# Mutations in a minibinder against an ABC transmembrane domain protein

The starting design is a 93-residue minibinder that sits along the helices of its target, an ABC transmembrane type-1 domain-containing protein from Actinomycetota.

Target sequence: MNRKLYRSPQKMLPILLTGFSLSYVSIDNIFNGPLRNFLKNYISLNEFGSNIREEVLYYLILLVGGFQLFTAVQSIFQPVLELSEYKIAMRTSEKLFTVVKDIQDLQEAALHEDYVKFTFSDGTYSVFVENIEADELESLLNELNV

Starting binder: KLYIIFIIKYAISILKFNKKNYKGFRHYDDDDDDDVDELFDFFFSLFSDDDDDDDGFGFGFGGFNFDPPIQLKFQSIVMKILEKELKEEEEEQ

The predicted pose of the binder on its target:
């Protein structure tokens, strides 16, 4: 029996909005867009020193905004926790790839305010659960015998 | 260079808002103040191959994970870089 837990799209909305803001501001400044041209009328600009430093900063901000947009979109398609008959798949705070473990190796699942710590024979893994509906999380944890 | 100062302050404000919005992330995040080492560790973790039993039990797209805790760690590093640049620009006046 498969169970899938997703992050709530509404609770991910702040990440989406701030991601759009950072991405738009950075792209606008990289390409001399309408926002930069408008603000130049009201904020004094002295382009003194290296333009390379300025561009690096805009690219860093764009990278952050892009990651936020990607995360918000990804939350719609990919579950945080998925339970099958023999295995559990987790999106953890420790790894960039989904961690898949046997349920029989699970020694402990401890629920904290905003994360669940799963202890397996080879280590512990933390899953951020603040954006998950509590009823669905409790149902999954009860099925895992915690 | 008042404009660049304005943009940097705006970005820092957004990143601080993100950090407040995900208060639970603080429970995982120890204070590491080494900017370059933190950035290198972050990118190294992105490319580290952890073969923990992936049998095609599927999340689609290879199970790639950009969860908020990972994102907020990257944002903390970027925020430190932005704060350093803000300080240098304000010293130049």
């Amino acid at each position: 029996m498969n169970r899938k837990l997703y992050r709530s799209p509404q609770k991910m909305l702040p990440i989406l909005l701030t991601g759009f803001s950072l991405s738009y501001v950075s792209i606008d400044n990289i390409f001399n867009g309408p926002l930069r041209n408008f603000l130049k009328n009201y904020i004094s600009l002295n382009e003194f020193g290296s333009n390379i430093r300025e561009e690096v900063l805009y690219y860093l901000i764009l990278l952050v905004g892009g990651f936020q947009l990607f995360t918000a979109v990804q939350s719609i398609f990919q579950p945080v926790l998925e339970l099958s008959e023999y295995k559990i798949a987790m999106r953890t705070s420790e790894k960039l790839f989904t961690v898949v473990k046997d349920i029989q190796d699970l020694q402990e699942a401890a629920l904290h305010e905003d994360y669940v710590k799963f202890t397996f024979s080879d280590g512990t893994y933390s899953v951020f659960v603040e954006n998950i509906e509590a009823d669905e999380l409790e149902s999954l944890l009860n099925e895992l015998n915690v | 260079k008042l404009y660049i100062i304005f943009i940097i302050k705006y970005a820092i404000s957004i990143l601080k808002f993100n950090k407040k919005n995900y208060k639970g992330f603080r429970h995982y995040d120890d204070d590491d103040d080494d900017d370059v080492d933190e950035l290198f560790d972050f990118f190294f973790s992105l490319f580290s191959d952890d073969d923990d039993d992936d049998d095609g039990f599927g999340f689609g797209f290879g199970g790639f994970n950009f969860d908020p805790p990972i994102q907020l760690k990257f944002q903390s590093i970027v925020m430190k870089i932005l704060e350093k640049e803000l300080k240098e620009e304000e010293e130049e006046q």

Residues belong to the binder unless labelled as the target's. Binder helix 1 lies against target T18, L22, V25, Y58 and I61, while helix 4 follows target L57, L60, V64 and F67. The loop leading into helix 4 makes backbone hydrogen bonds with target L96 and T98, and helix 2 meets target D114 and Y115.

All structures and binding outcomes here are computed rather than measured, and may be mistaken.

## Trial 1: L2F/F25L/P68K

L2F/F25L/P68K is predicted to be unfavorable for binding, so the starting design stays. P68, at the start of helix 4, rests against target R7, I15 and F128, whereas lysine keeps only the last of these. A positive charge may be unwelcome in a partly nonpolar site beside an arginine. Positions 2 and 25 make little contact before or after, though their effects cannot be separated out.

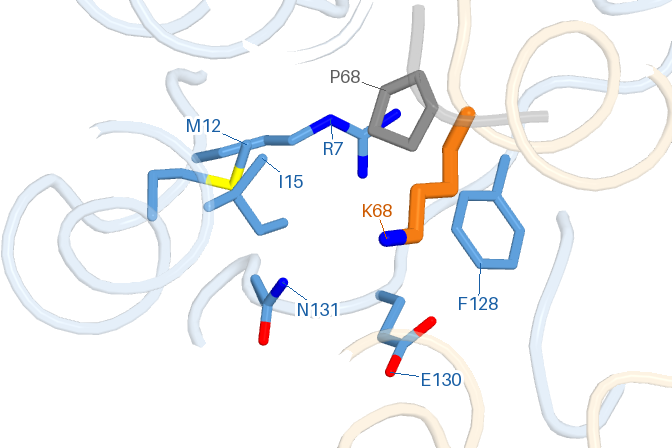
P68K near target R7, I15 and F128, with the old side chain gray, the new one orange and target residues blue. The close-ups each come from a single predicted structure, whose polar contacts are dashed; the discussion ignores those that don't recur across predictions.

## Trial 2: A11F/P69L

The A11F/P69L variant's predicted affinity rises above that of the starting design, and both mutations are kept. In helix 1, A11 reaches only target I61, while phenylalanine also meets target L22, V25 and Y58. In helix 4, P69L retains target S93 but loses target F128. Filling a hydrophobic hollow with the ring is the likelier source of the gain, although neither mutation is tested alone.

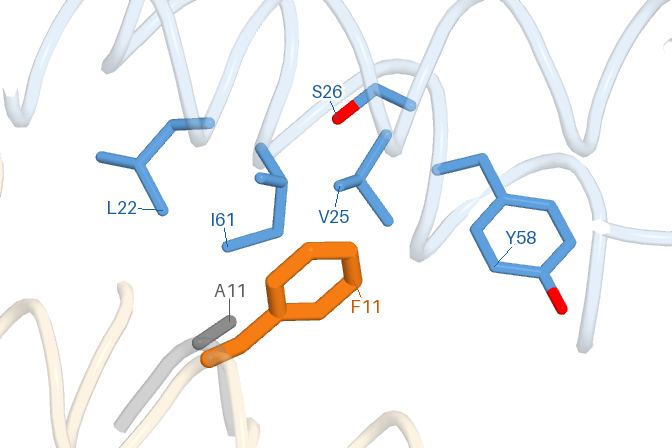
A11F among target L22, V25, Y58 and I61.

## Trial 3: K1S/P68L

Benchmarked against the best design so far, K1S/P68L ranks higher for predicted binding and is carried forward. K1S gives up a backbone hydrogen bond to target S44. Leucine at 68 keeps target R7 and F128 and trades target T71 for the nonpolar target M12 and I15. Together with the lysine result, this suggests a preference for a hydrophobic side chain here.

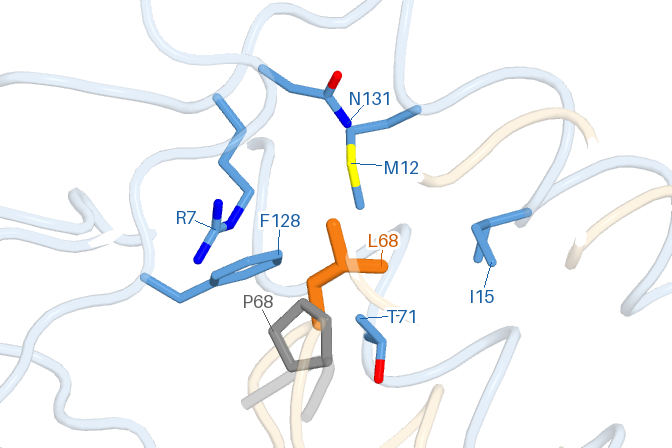
P68L with target R7, M12, I15 and F128.

## Trial 4: H27Y/Q71L

The H27Y/Q71L variant's modelled affinity is roughly maintained, and neither mutation is kept. In helix 2, tyrosine preserves the histidine's hydrogen bond to target D114 and adds packing against it. In helix 4, Q71L exchanges hydrogen bonds to the backbone of target V64 and Q68 for contact with target I15 and T71. The gains and losses may offset each other.

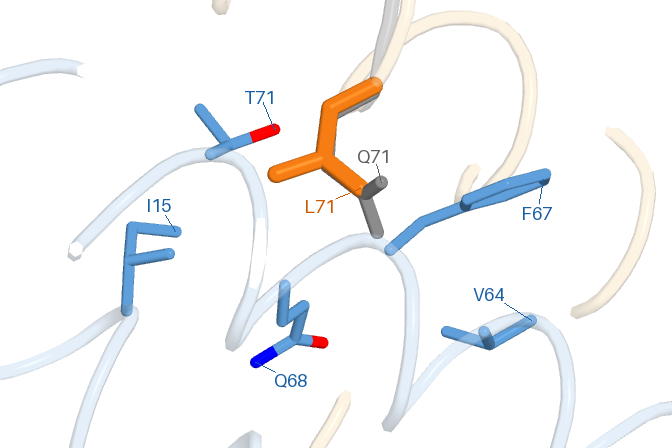
Q71L beside target I15, V64, F67, Q68 and T71.

## Trial 5: H27Y/D49F

H27Y/D49F has essentially no predicted effect on binding and is set aside. Y27 again bonds to target D114 and here also touches target F128. Loop position 49 finds no lasting partner as either aspartate or phenylalanine, while N65 loses contact with target F97.

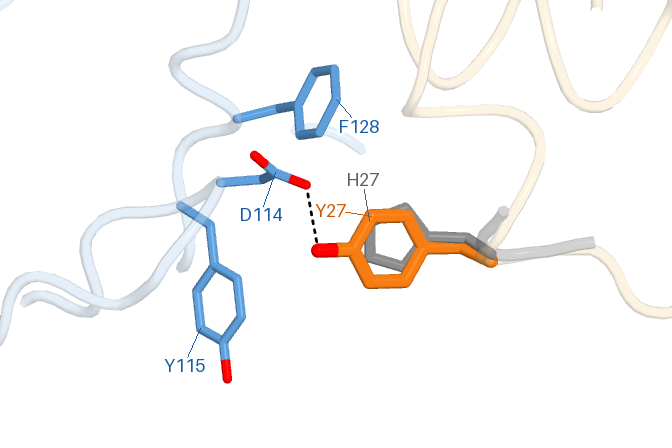
H27Y with target D114, Y115 and F128.

## Trial 6: D51G/F61W

The D51G/F61W variant's affinity is expected to stay about level with the best design so far, which is retained. Loop position 51 has no stable contact in either form. F61, also in the loop, leans on target F70, and tryptophan loses that contact, suggesting that it contributes little.

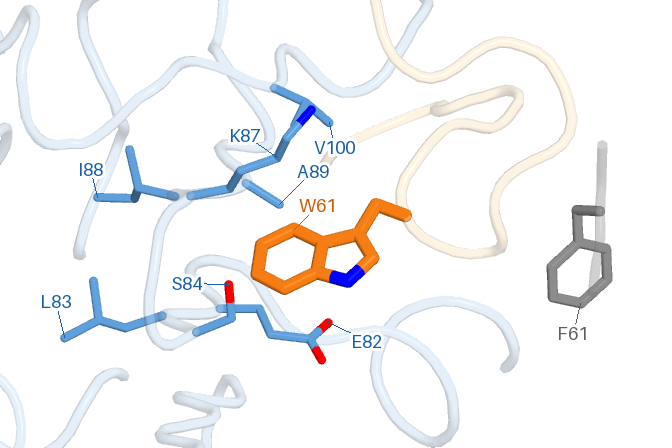
F61W near target E82, S84, K87 and V100, with the old binder laid onto the new pose.

## Trial 7: F61M/E88P

Compared with the best design so far, F61M/E88P ranks lower for predicted binding and is dropped. Methionine leaves target F70 and only grazes target Q74. E88P removes a salt bridge to target R53 and puts into helix 4 a residue that cannot donate a backbone hydrogen bond. A disturbed helix could explain the decline, and F11 also loses its hold on target V25 and Y58.

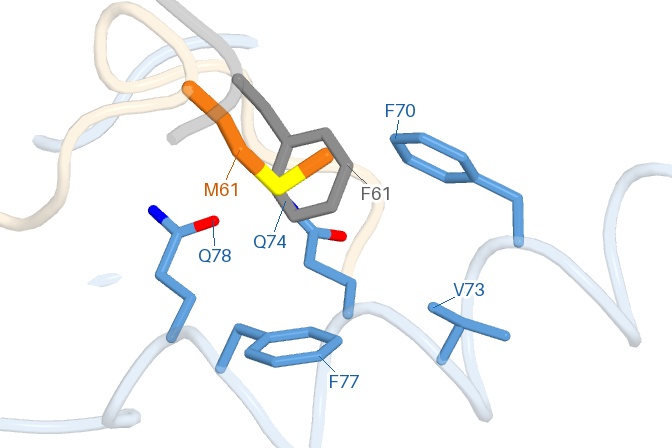
F61M beside target F70, Q74 and F77.

## Trial 8: H27Y/V36W/I70R

The H27Y/V36W/I70R variant's computed affinity increases, and all three mutations are kept. V36 in helix 3 has no stable contact, but tryptophan reaches target V56, L57 and L60, and nearby L39 joins it on target L60. Y27 keeps the bond to target D114 and adds target Y115, while I70R shifts from target S93 to target L96. Since earlier pairs containing H27Y bring no gain, the hydrophobic surface covered by W36 is a plausible cause, though it is not isolated.

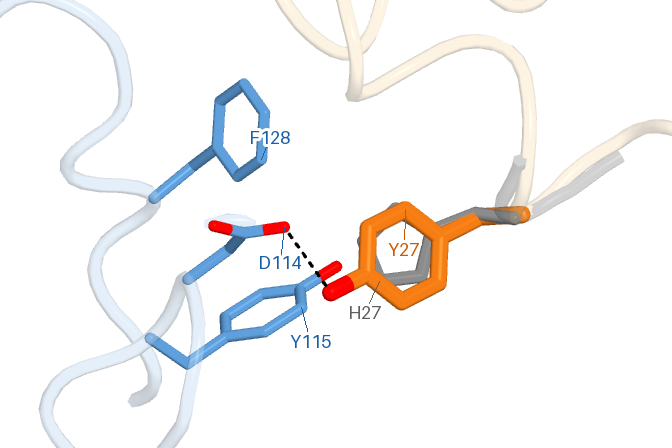
H27Y beside target D114, Y115 and F128.

## Trial 9: Y22S/Q71L

Y22S/Q71L is computed to be unfavorable for binding and is discarded. Loop residue Y22 hydrogen-bonds to the backbone of target K11 and I15 and lies against target P14, I15 and E130. The much shorter serine offers only a hydrogen bond to target E130. L71 still packs but cannot form glutamine's hydrogen bonds to target Q68 and T71, so either loss could matter.

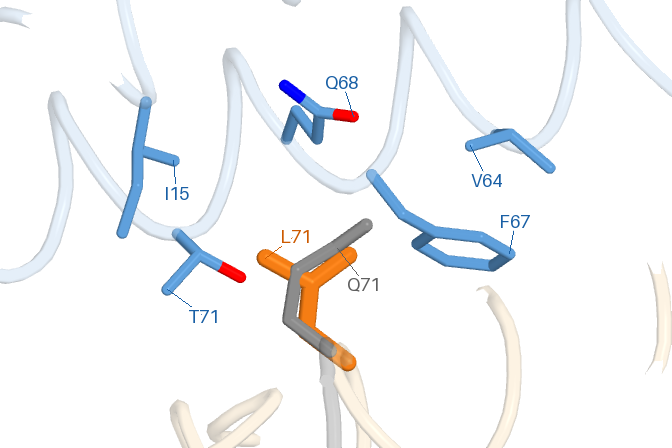
Q71L with target F67, Q68 and T71.

## Trial 10: I14Y/V78Y

The I14Y/V78Y variant's predicted affinity sinks far below that of the best design so far, and it is rejected. I14 in helix 1 sits against target T18 and L22, and V78 in helix 4 against target L60 and V64. The variant cannot be placed reliably on the target, so its contacts are unknown. One or both sites may be too tight for a bulky ring with a polar tip.

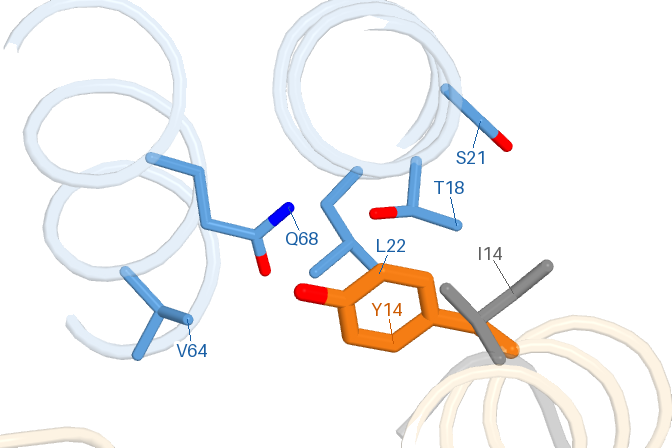
I14Y near target T18, S21 and L22, with the variant laid onto the earlier design's pose.

## Trial 11: L2F/F6Y/D54E

Against the best design so far, L2F/F6Y/D54E ranks about equally for predicted binding and is not adopted. In helix 1, position 2 stays marginal and F6Y loosens the contact with target I43. In the loop, D54E replaces a glancing contact with target V100 by packing on target T98. These look like minor exchanges at the interface's edges.

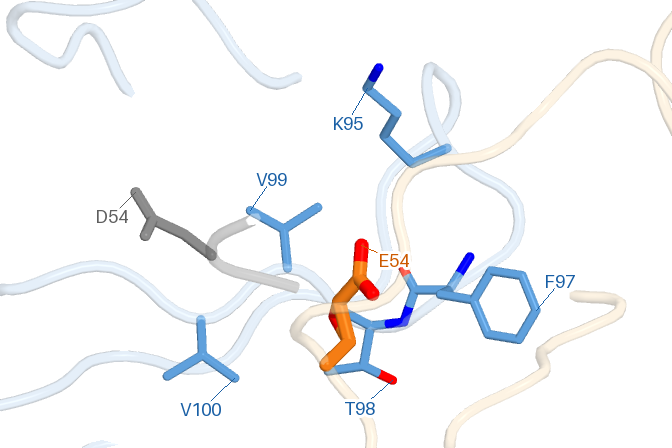
D54E near target T98 and V100, with the old binder laid onto the new pose.

## Trial 12: L2F/F17T/L69I

The L2F/F17T/L69I variant's modelled affinity holds roughly steady, leaving the design unchanged. F2 settles on target L45, while the smaller threonine at 17 in helix 1 loses target T18. I69 keeps target F128 but not target Y115. The new packing may balance the losses, or each may count for little.

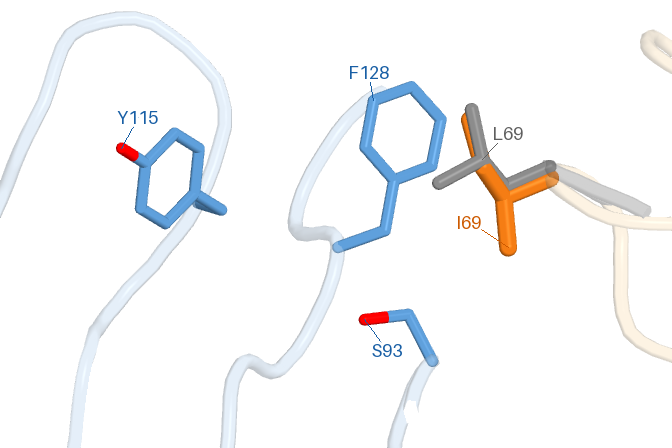
L69I with target S93, Y115 and F128.

## Trial 13: F43L/F64L

F43L/F64L has no appreciable effect on predicted binding and is not kept. In helix 3, L43 touches target L63 just as phenylalanine does. In the loop, L64 loses target F70 and F97 but retains target L96 and the backbone hydrogen bond to target Q74. Neither site appears to require an aromatic ring.

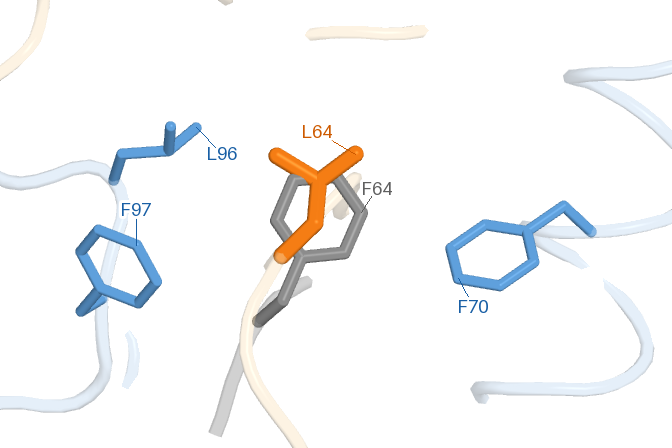
F64L among target F70, L96 and F97.

## Trial 14: G24A/Q71L

The G24A/Q71L variant's affinity is expected to fall below that of the best design so far, so it is dropped. In helix 2, A24 keeps the backbone hydrogen bond to target E130 and touches target F128. L71 gains target I15 but again forfeits glutamine's hydrogen bonds. Elsewhere, Y27 and L69 lose target Y115, but this also occurs without penalty in trial 13. The missing hydrogen bonds or the added methyl group are therefore likelier causes.

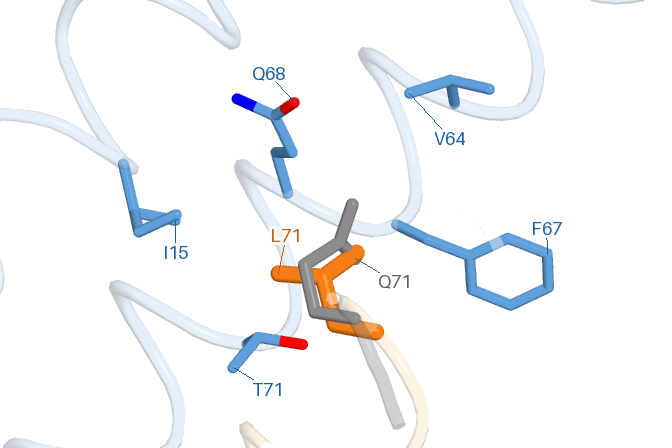
Q71L near target I15, F67, Q68 and T71.

## Trial 15: Y22S/G63A/Q71L

Benchmarked against the best design so far, Y22S/G63A/Q71L ranks lower for computed binding and is discarded. S22 and L71 repeat the losses of trial 9. G63A also removes the loop's backbone hydrogen bonds to target T98, leaving a faint contact with target F97. Glycine may permit a shape that alanine resists, but the other two mutations already lower predicted binding without it.

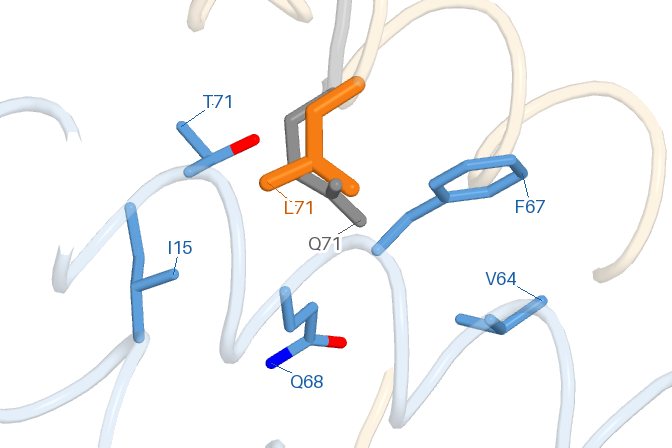
Q71L alongside target V64, F67, Q68 and T71.

## Trial 16: I4L/D49F

The I4L/D49F variant's predicted affinity is about maintained, and it is not carried forward. In helix 1, I4L keeps target E54 but loses target Y58. D49 only brushes target K95, whereas phenylalanine now lies against target L96 and F97. Because F49 finds no partner in trial 5, this loop may be too mobile to profit from the ring.

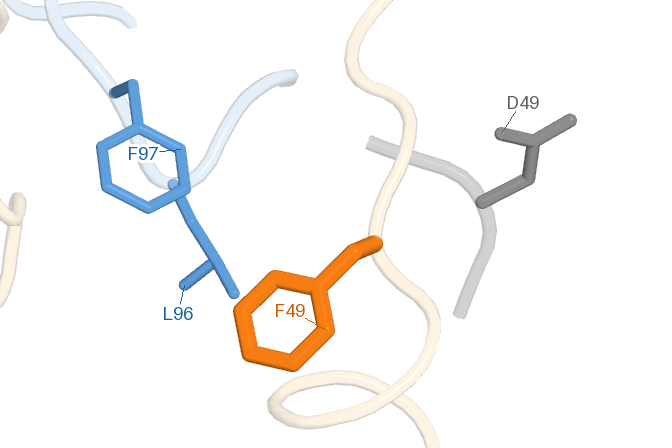
D49F beside target L96 and F97.

## Trial 17: D67E/E88R

D67E/E88R is predicted to be roughly neutral for binding and is not kept. Loop residue D67 forms salt bridges with target R7 and R91, and glutamate retains only the former. E88R replaces the salt bridge to target R53 with packing between like charges. The contacts do not explain the absence of a penalty. The result does suggest that the decline in trial 7 involves more than a lost salt bridge.

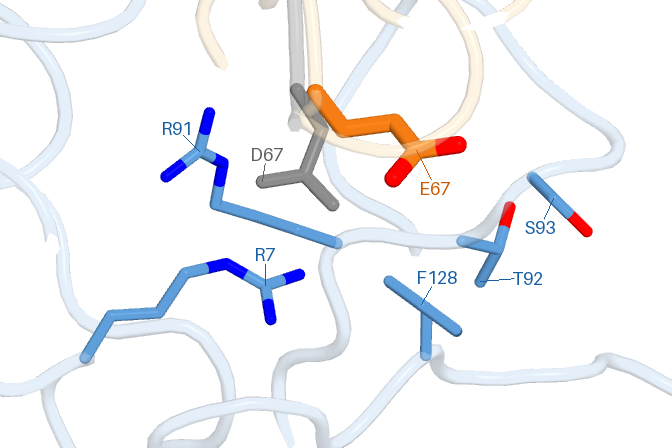
D67E with target R7, R91 and F128.

## The best design: K1S/A11F/H27Y/V36W/P68L/P69L/I70R

The best design overall comes from trial 8 and includes the mutations of trials 2 and 3. It ranks far above the start for predicted binding, and its interface is modelled with confidence.

Final binder: SLYIIFIIKYFISILKFNKKNYKGFRYYDDDDDDDWDELFDFFFSLFSDDDDDDDGFGFGFGGFNFDLLRQLKFQSIVMKILEKELKEEEEEQ

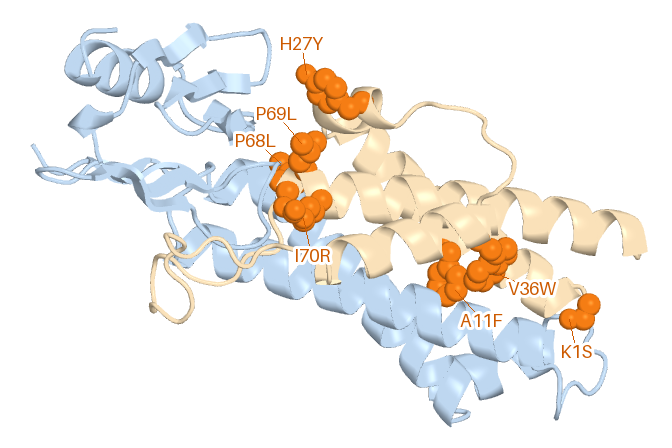
The whole final complex, with the target pale blue, the binder pale orange and side chains that differ from the start as orange spheres.

## What the target wants from a binder

The predictions favor broad hydrophobic coverage of the target's helices. The improved designs place an aromatic ring at 11 against target L22, V25, Y58 and I61, a large aromatic at 36 against target V56, L57 and L60, and leucine at 68 near target M12 and F128. Each arrives with other mutations, so its individual benefit is inferred. I14, F74 and V78 supply further nonpolar packing, with compact aliphatic side chains apparently preferred at 14 and 78.

Around this surface, the favored design keeps hydrogen bonds from Y22 to the target backbone, from Q71 to target Q68 and T71, and from the backbone of residues 63 to 66. Variants at 6, 17, 43, 49, 51, 54 and 64 are tolerated without a predicted gain, as is the loss of salt bridges in D67E/E88R.

The predictions argue most strongly against tyrosines at 14 and 78 together. They also disfavor the combinations containing lysine at 68, proline at 88 or serine at 22, and no variant with leucine at 71 improves. Added bulk appears most useful where a small side chain falls short of a nonpolar patch on the target's helices, and riskiest where the packing is already close.